A binder for this site has to cover a largely helical surface where aromatic and aliphatic groups lie among hydroxyls and charges, and burying a polar group is costly unless it finds a new partner. The target is the HPr domain of DhaM, the phosphoryl donor subunit of the PEP-dependent dihydroxyacetone kinase of Escherichia coli.

Target sequence: ARSLAVVIKNRNGLHVRPASRLVYTLSTFNADMLLEKNGKCVTPESINQIALLQVRYNDTLRLIAKGPEAEEALIAFRQLAEDNFGET

Starting nanobody (VHH): QWQLVESGGGLVQAGGSLRLSCTASGFTLSSYRTGWYRQTAGNEREWVAFINPYGITFYADSVKGRFTISRDNAKNTVYLQMNSLKPEDTAVYYCATRRVFYKSPESWGQGTPVTVSS

Predicted starting complex, target first:
């Protein structure tokens, strides 16, 4: 398995809109994935799952990926975070 | 039938530019993740760039800043603008699409060869 961590710079954290963009983006990659914050893991299969992590501004969020497109998913995750999940 | 047809490949000098096109028939490209892969002889295909249904774009680190993927929904076509080409970019380039919510095999085009001479 491979992983990559980002620091969340969305001022309102991963609320509904950025969480939705994350779910849909990751769903296009052929890999098994977990999101992790401070040791708590969820699957990125729904906005409700991501909400359990309570991701806020300046939190470190890690994507863990395994499978044929694991590397691609990690790169896409980093790039999405650099674009603040589409929020400026 | 679902078909993807790539075009725009050719021979170009290092530092030059090419624009690849991928036109779909039988389905609407904007409903799916669509992107480009490339393959050199004896190697597996490697990812180059994707555009998802939201229009968000992603790039392999080796091409970020030099290549731009875009989509023209009216023409049902995805483009790859390749600038600052290097000999390392020489490959057969393939267009592929995948359903957003399925772990199904991708649909692929026939490939368009690109050669970058030094």
């Amino acid at each position: 398995a491979r992983s990559l961590a980002v620091v969340i710079k969305n001022r309102n954290g991963l609320h509904v809109r950025p969480a939705s963009r994350l779910v849909y983006t990751l769903s296009t990659f052929n890999a098994d994935m977990l999101l992790e914050k401070n040791g708590k893991c969820v699957t990125p299969e729904s906005i409700n799952q991501i909400a359990l992590l309570q991701v806020r501004y300046n939190d470190t969020l890690r994507l863990i990926a395994k499978g044929p497109e694991a590397e691609e998913a990690l790169i896409a995750f980093r790039q999405l975070a650099e674009d603040n999940f589409g929020e400026t | 039938q679902w078909q993807l047809v790539e075009s725009g490949g050719g021979l170009v000098q290092a530092g030059g530019s090419l624009r690849l096109s991928c036109t779909a028939s039988g389905f609407t490209l904007s409903s799916y993740r669509t992107g480009w892969y490339r393959q050199t002889a004896g190697n597996e295909r490697e990812w180059v760039a994707f555009i998802n249904p939201y229009g968000i774009t992603f790039y392999a680190d080796s091409v970020k800043g030099r290549f731009t993927i875009s989509r023209d929904n009216a023409k049902n076509t995805v483009y790859l603008q390749m600038n600052s080409l290097k000999p390392e970019d020489t490959a057969v380039y393939y267009c592929a699409t995948r359903r957003v919510f399925y772990k199904s095999p991708e649909s692929w085009g026939q490939g368009t060869p690109v050669t970058v001479s030094s």

All structures and outcomes come from comparing predicted complexes, and none is measured. Numbering is sequential along each chain and follows no antibody scheme. Residues belong to the nanobody unless identified as the target's. The baseline is the best design so far, initially the starting nanobody, which has no reliable placement on the target.

## Candidate 1

Arg33Tyr in CDR1 is combined with Lys103Glu and Glu106His in CDR3. None of the old residues has contacts that can be trusted. The candidate is expected to bind just as poorly as the start, which remains the baseline. It also lacks a credible binding mode, leaving no chemistry to interpret.

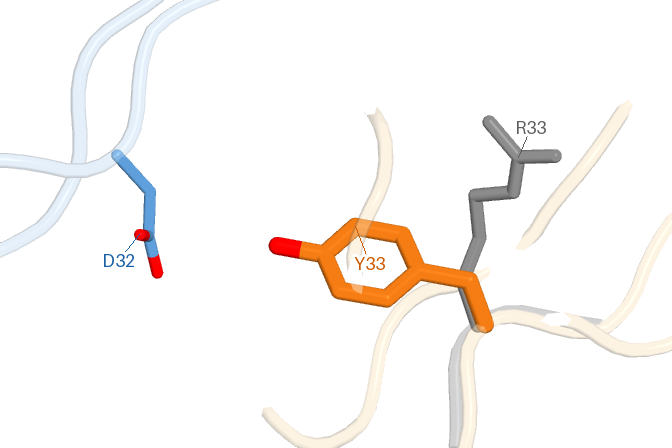
Arg33Tyr near target Asp32, with the old binder laid onto the new pose; close-ups show old side chains in gray, new ones in orange and target residues in blue. Here and below, any dashes link polar atoms that lie close in one sampled model; the text counts only contacts that most of the models share.

## Candidate 2

Arg33Gln, Ile56Asp and Tyr102Arg change one residue in each CDR of the still unplaced start. The result is expected to be a stronger binder and becomes the baseline.

A defined interface appears. Gln33 rests against target Thr28 and hydrogen bonds to it. Asp56 forms a salt bridge with target Arg21, despite the like charge of target Asp83 nearby, while Arg102 finds no lasting partner. The new polar pairings plausibly orient the nanobody, although no substitution is isolated.

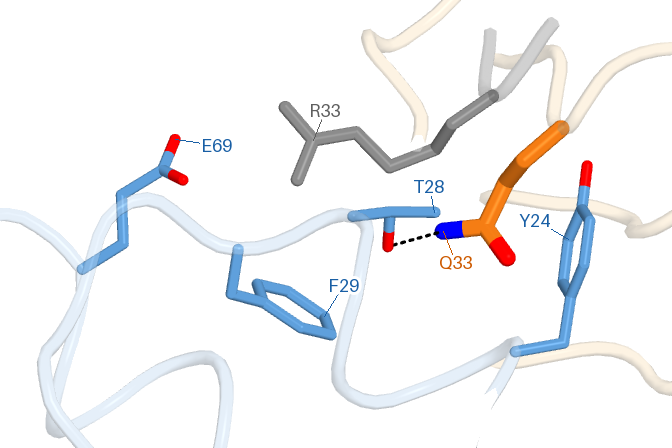
Arg33Gln with target Tyr24, Thr28, Phe29 and Glu69.

## Candidate 3

Pro53Ile in CDR2 and Val100Pro in CDR3 replace two residues that lie against target Tyr24. Predicted binding strengthens, and both are kept.

The new side chains meet the same tyrosine. Isoleucine may fit the ring better, or proline may stiffen CDR3, but the contacts do not distinguish these explanations.

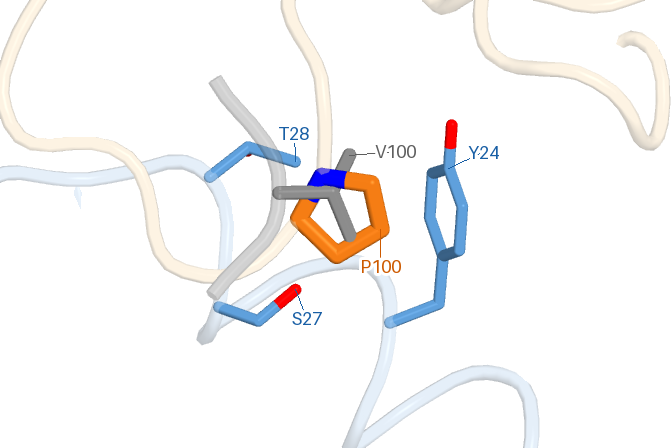
Val100Pro with target Tyr24, Ser27 and Thr28.

## Candidate 4

Gln33Leu replaces a residue that hydrogen bonds to target Thr28 and, in this baseline, also to target Tyr24 through its backbone. A far weaker binder is expected, so Gln33 stays.

The nanobody no longer docks convincingly. Leucine is about the size of glutamine but has no polar side-chain atoms, which suggests that the amide's pairing with the threonine matters.

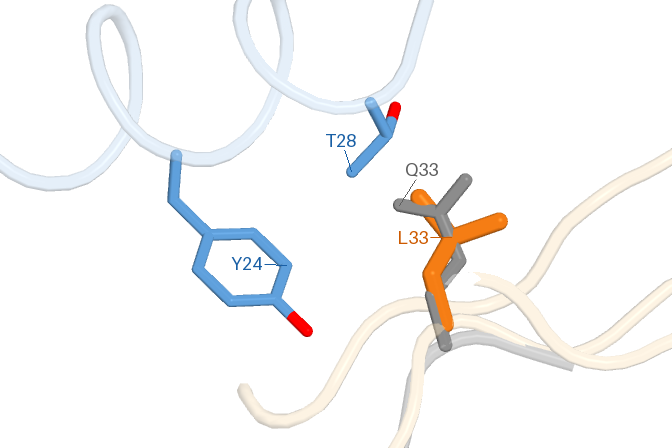
Gln33Leu with target Tyr24 and Thr28.

## Candidate 5

Tyr54Phe removes the hydroxyl from a CDR2 ring lying on target Arg21 and Tyr24. This candidate is expected to be a stronger binder and takes over as the baseline.

Phe54 keeps both partners, while Arg98 loses contact with target Thr28. The ring seems to be the useful part, and the hydroxyl may have cost desolvation without earning a hydrogen bond.

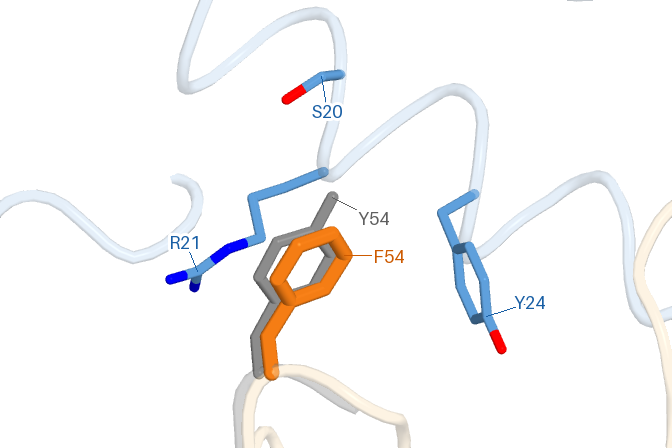
Tyr54Phe with target Ser20, Arg21 and Tyr24.

## Candidate 6

Phe101Ser shrinks a CDR3 residue that touches target Ser27 and Glu45 and shares a backbone hydrogen bond with that serine. The prediction is a weaker binder, and Phe101 is retained.

Ser101 only grazes target Ser27. Arg102 takes over the backbone bond and meets target Phe29, while Lys103 leaves target Asn30. The loop apparently rearranges without making up for the missing ring.

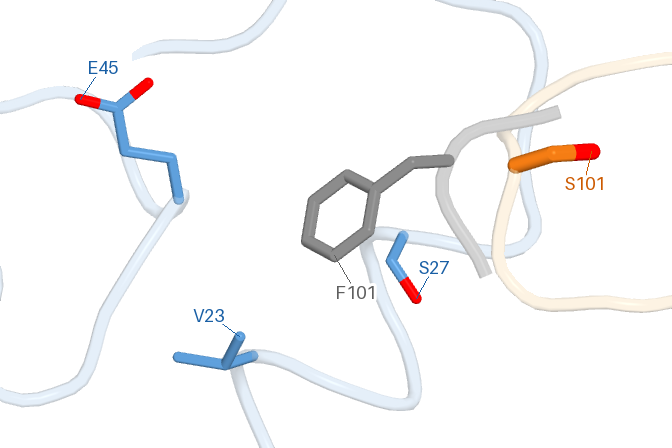
Phe101Ser with target Val23, Ser27 and Glu45.

## Candidate 7

Pro105Val alters a CDR3 position with no consistent target contact. It is expected to give a stronger binder and is carried forward.

Val105 also stays off the target. Elsewhere, Asn52 trades packing against target Tyr24 for a hydrogen bond to target Thr25, and Phe101 gains contact with target Val23 and a further backbone hydrogen bond to target Ser27. The benefit is probably indirect, perhaps from releasing proline's restraint on the loop.

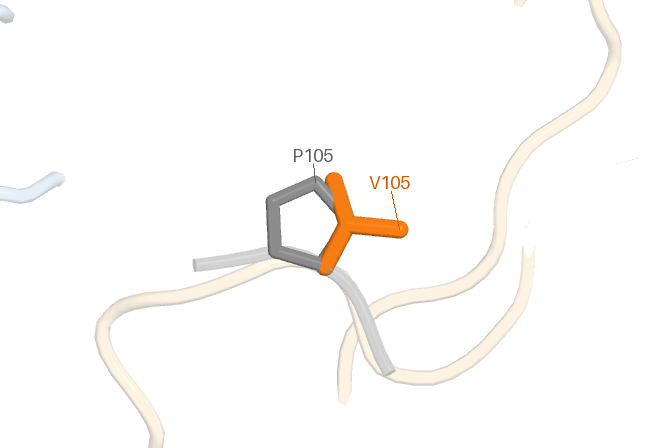
Pro105Val, with no target residue near enough to draw.

## Candidate 8

Glu106Asp shortens a CDR3 acid that has no regular partner on the target. The candidate is expected to be a weaker binder, though with some doubt, and the baseline stands.

Asp106 finds no partner either. Asn52 gives up its hydrogen bond to target Thr25, and framework Asp61 approaches the like charge of target Glu71. These distant shifts might account for a loss.

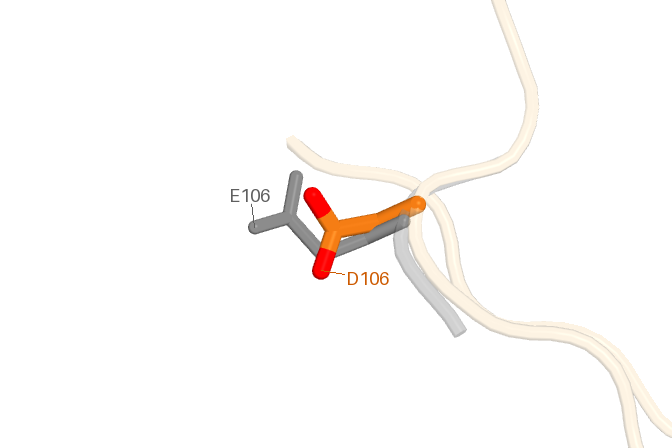
Glu106Asp, with no target residue within drawing range.

## Candidate 9

Phe54Gly removes the ring that covers target Arg21 and Tyr24. Modelled binding is far weaker, and the substitution is dropped.

No dependable pose remains. Since both tyrosine and phenylalanine support docking here, the ring likely serves as an anchor, though glycine may also loosen CDR2.

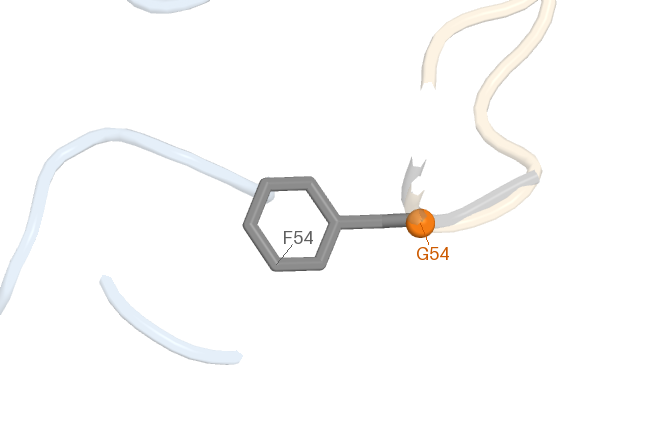
Phe54Gly, with the old binder laid onto the new pose and no target residue near enough to draw.

## Candidate 10

Phe58Val is paired with Lys103Leu. In CDR2, Phe58 spans target Thr25, Ala76, Gln79 and Leu80, while Lys103 lies along target Phe29 and Asn30 and hydrogen bonds to the backbone of target Ala31. The pair is expected to make a far weaker binder, and neither is kept.

Val58 falls short of target Thr25, and Leu103 retains only target Asn30. Phe101 also loses contact with target Val23. Reduced packing and the missing amine could both contribute.

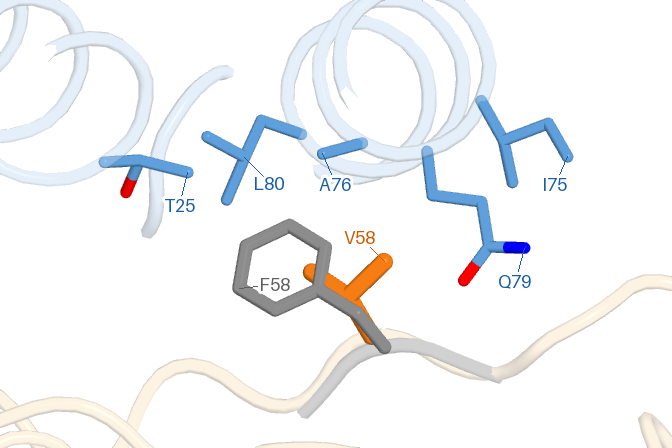
Phe58Val with target Thr25, Ile75, Ala76, Gln79 and Leu80.

## Candidate 11

Asp56Ile restores the starting residue at the salt bridge with target Arg21, and Arg99Glu reverses a CDR3 charge that just brushes target Thr28. A much weaker binder is predicted, leaving the baseline unchanged.

Ile56 touches target Arg21 and Leu80 but cannot pair with a charge, and Glu99 remains marginal. A new salt bridge from Lys103 to target Asp32 does not compensate. Losing the Asp56 pairing is a likely cause, although an added acid may also suit this acidic target poorly.

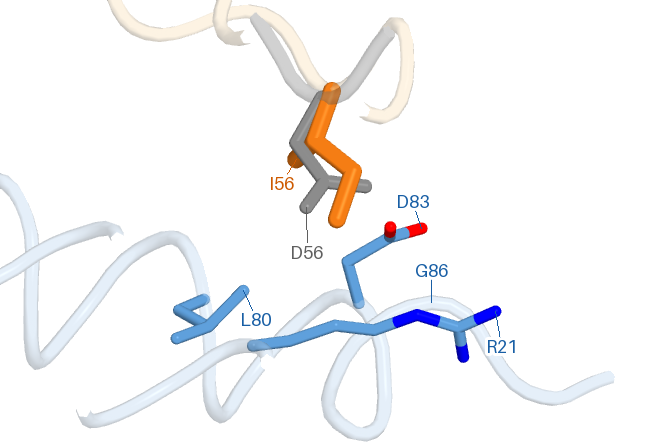
Asp56Ile with target Arg21, Leu80, Asp83 and Gly86.

## Candidate 12

Ser104Gly removes a CDR3 side chain that makes no persistent target contact. The candidate is expected to be a stronger binder and becomes the baseline.

Gly104 forms a backbone-to-backbone hydrogen bond with target Thr28. Framework Tyr37 gains a hydrogen bond to target Glu72, Phe50 meets target Thr25, and Arg98 meets target Phe29. In exchange, Phe101 loses its bond to the backbone of target Ser27, and Lys64 leaves target Gln79. Glycine's small size and conformational freedom probably let the loop settle closer.

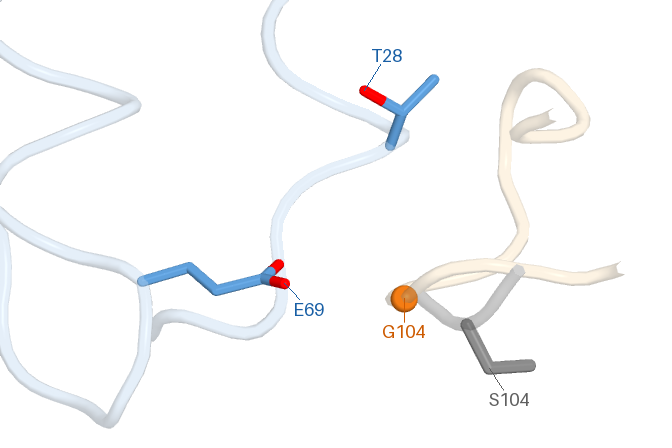
Ser104Gly with target Thr28 and Glu69.

## Candidate 13

Gln33Arg returns the starting residue to the position that hydrogen bonds to target Thr28. Expected binding is far weaker, so glutamine remains.

The nanobody loses its defined placement despite all the other retained substitutions. Arginine can donate hydrogen bonds, so its length or charge is the likelier problem. Together with the leucine result, this points to a need for a compact, neutral, polar group.

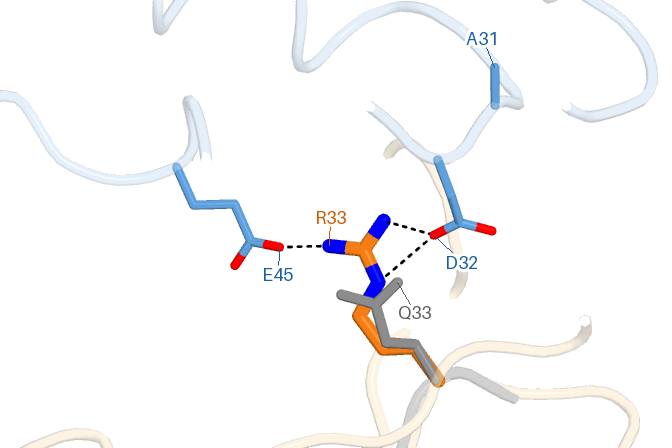
Gln33Arg, with the old binder laid onto the new pose, near target Ala31, Asp32 and Glu45.

## Candidate 14

Arg102Leu, Val105Leu and Glu106Asp are made together in CDR3. Arg102 skims target Ser27 and Thr28, and the other two have no stable contacts. This combination is expected to be a far weaker binder and is set aside.

None of the new residues engages the target steadily. The hydrogen bonds from Tyr37 to target Glu72 and from Asn52 to target Thr25 disappear, suggesting that this stretch influences how the whole nanobody sits.

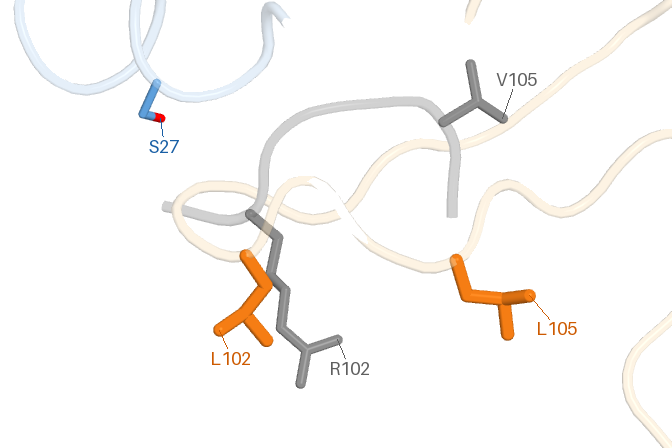
Arg102Leu and Val105Leu with target Ser27.

## Candidate 15

Arg102Leu and Val105Leu now come without the change at Glu106, again replacing one glancing contact and one residue off the interface. The prediction is once more a far weaker binder, and the baseline holds.

Leu102 brushes target Ser27 and Thr28, but Tyr37, Phe54 and Arg98 lose target Glu72, Ser20 and Phe29, respectively. The large loss therefore does not require Glu106Asp and may reflect an altered loop shape.

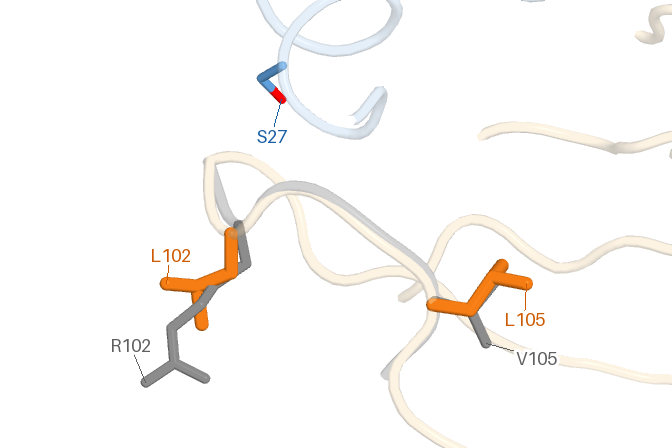
Arg102Leu and Val105Leu beside target Ser27.

## Candidate 16

Arg102Leu, at the fringe of target Ser27 and Thr28, is paired with Glu106Asp, off the interface. A weaker binder is expected, and neither substitution is adopted.

Leu102 again makes only light contact, and the same interactions vanish as in candidate 15. The loss is smaller than in candidate 14, which implicates Val105Leu in that background, though the contacts do not clearly explain why. Arg102Leu is never tested alone, so its share is uncertain.

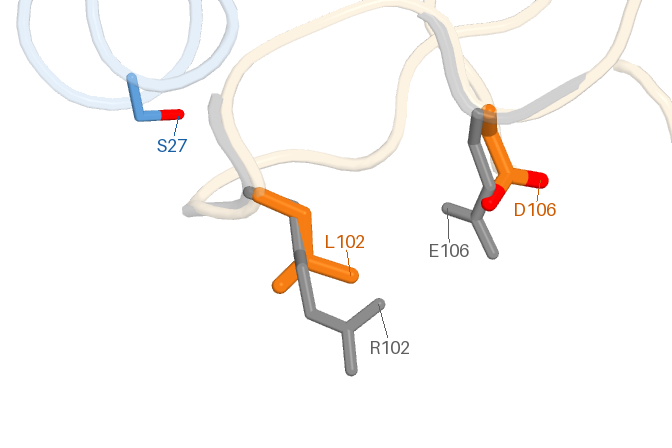
Arg102Leu and Glu106Asp with target Ser27.

## The resulting design

Candidate 12 is the best overall and is expected to be a far stronger binder than the start, with a confidently modelled interface. It carries Arg33Gln, Pro53Ile, Tyr54Phe, Ile56Asp, Val100Pro, Tyr102Arg, Ser104Gly and Pro105Val.

Final sequence: QWQLVESGGGLVQAGGSLRLSCTASGFTLSSYQTGWYRQTAGNEREWVAFINIFGDTFYADSVKGRFTISRDNAKNTVYLQMNSLKPEDTAVYYCATRRPFRKGVESWGQGTPVTVSS

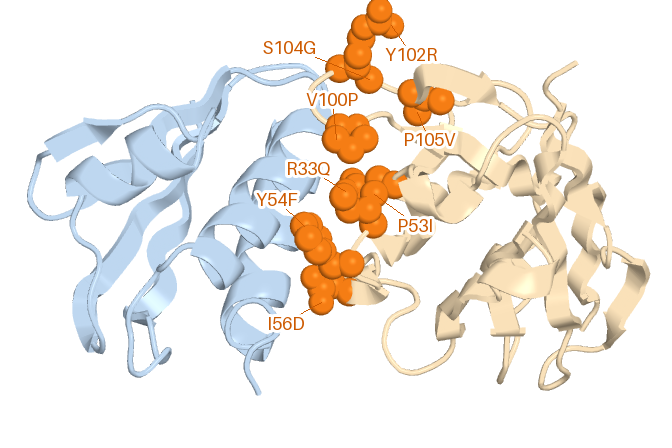
The final complex, with the target in pale blue, the nanobody in pale orange and side chains that differ from the start as orange spheres.

## What this target wants

The predictions favor nonpolar cover around target Tyr24, supplied by Ile53, Phe54, Pro100 and Phe101, with the clearest evidence for rings at 54 and 101. Phe50 and Phe58 cover the neighboring patch around target Thr25 and Ala76. Target Thr28 is best served by a neutral amide at 33 and a glycine at 104 that allows backbone pairing.

Complementary charges surround this core. Asp56 pairs with target Arg21, Lys103 with target Asp32, and Arg98 with target Glu69 and Glu72, while framework Asp61 and Lys64 pair with target Arg78 and Glu82. None of these pairings is tested in isolation.

The predictions disfavor leucine or arginine at 33, stripping the rings at 54 or 101, and the combinations that remove Phe58 with Lys103 or Asp56 with Arg99. They also favor keeping Arg102, Val105 and probably Glu106, which hardly touch the target but appear to help position the residues that do.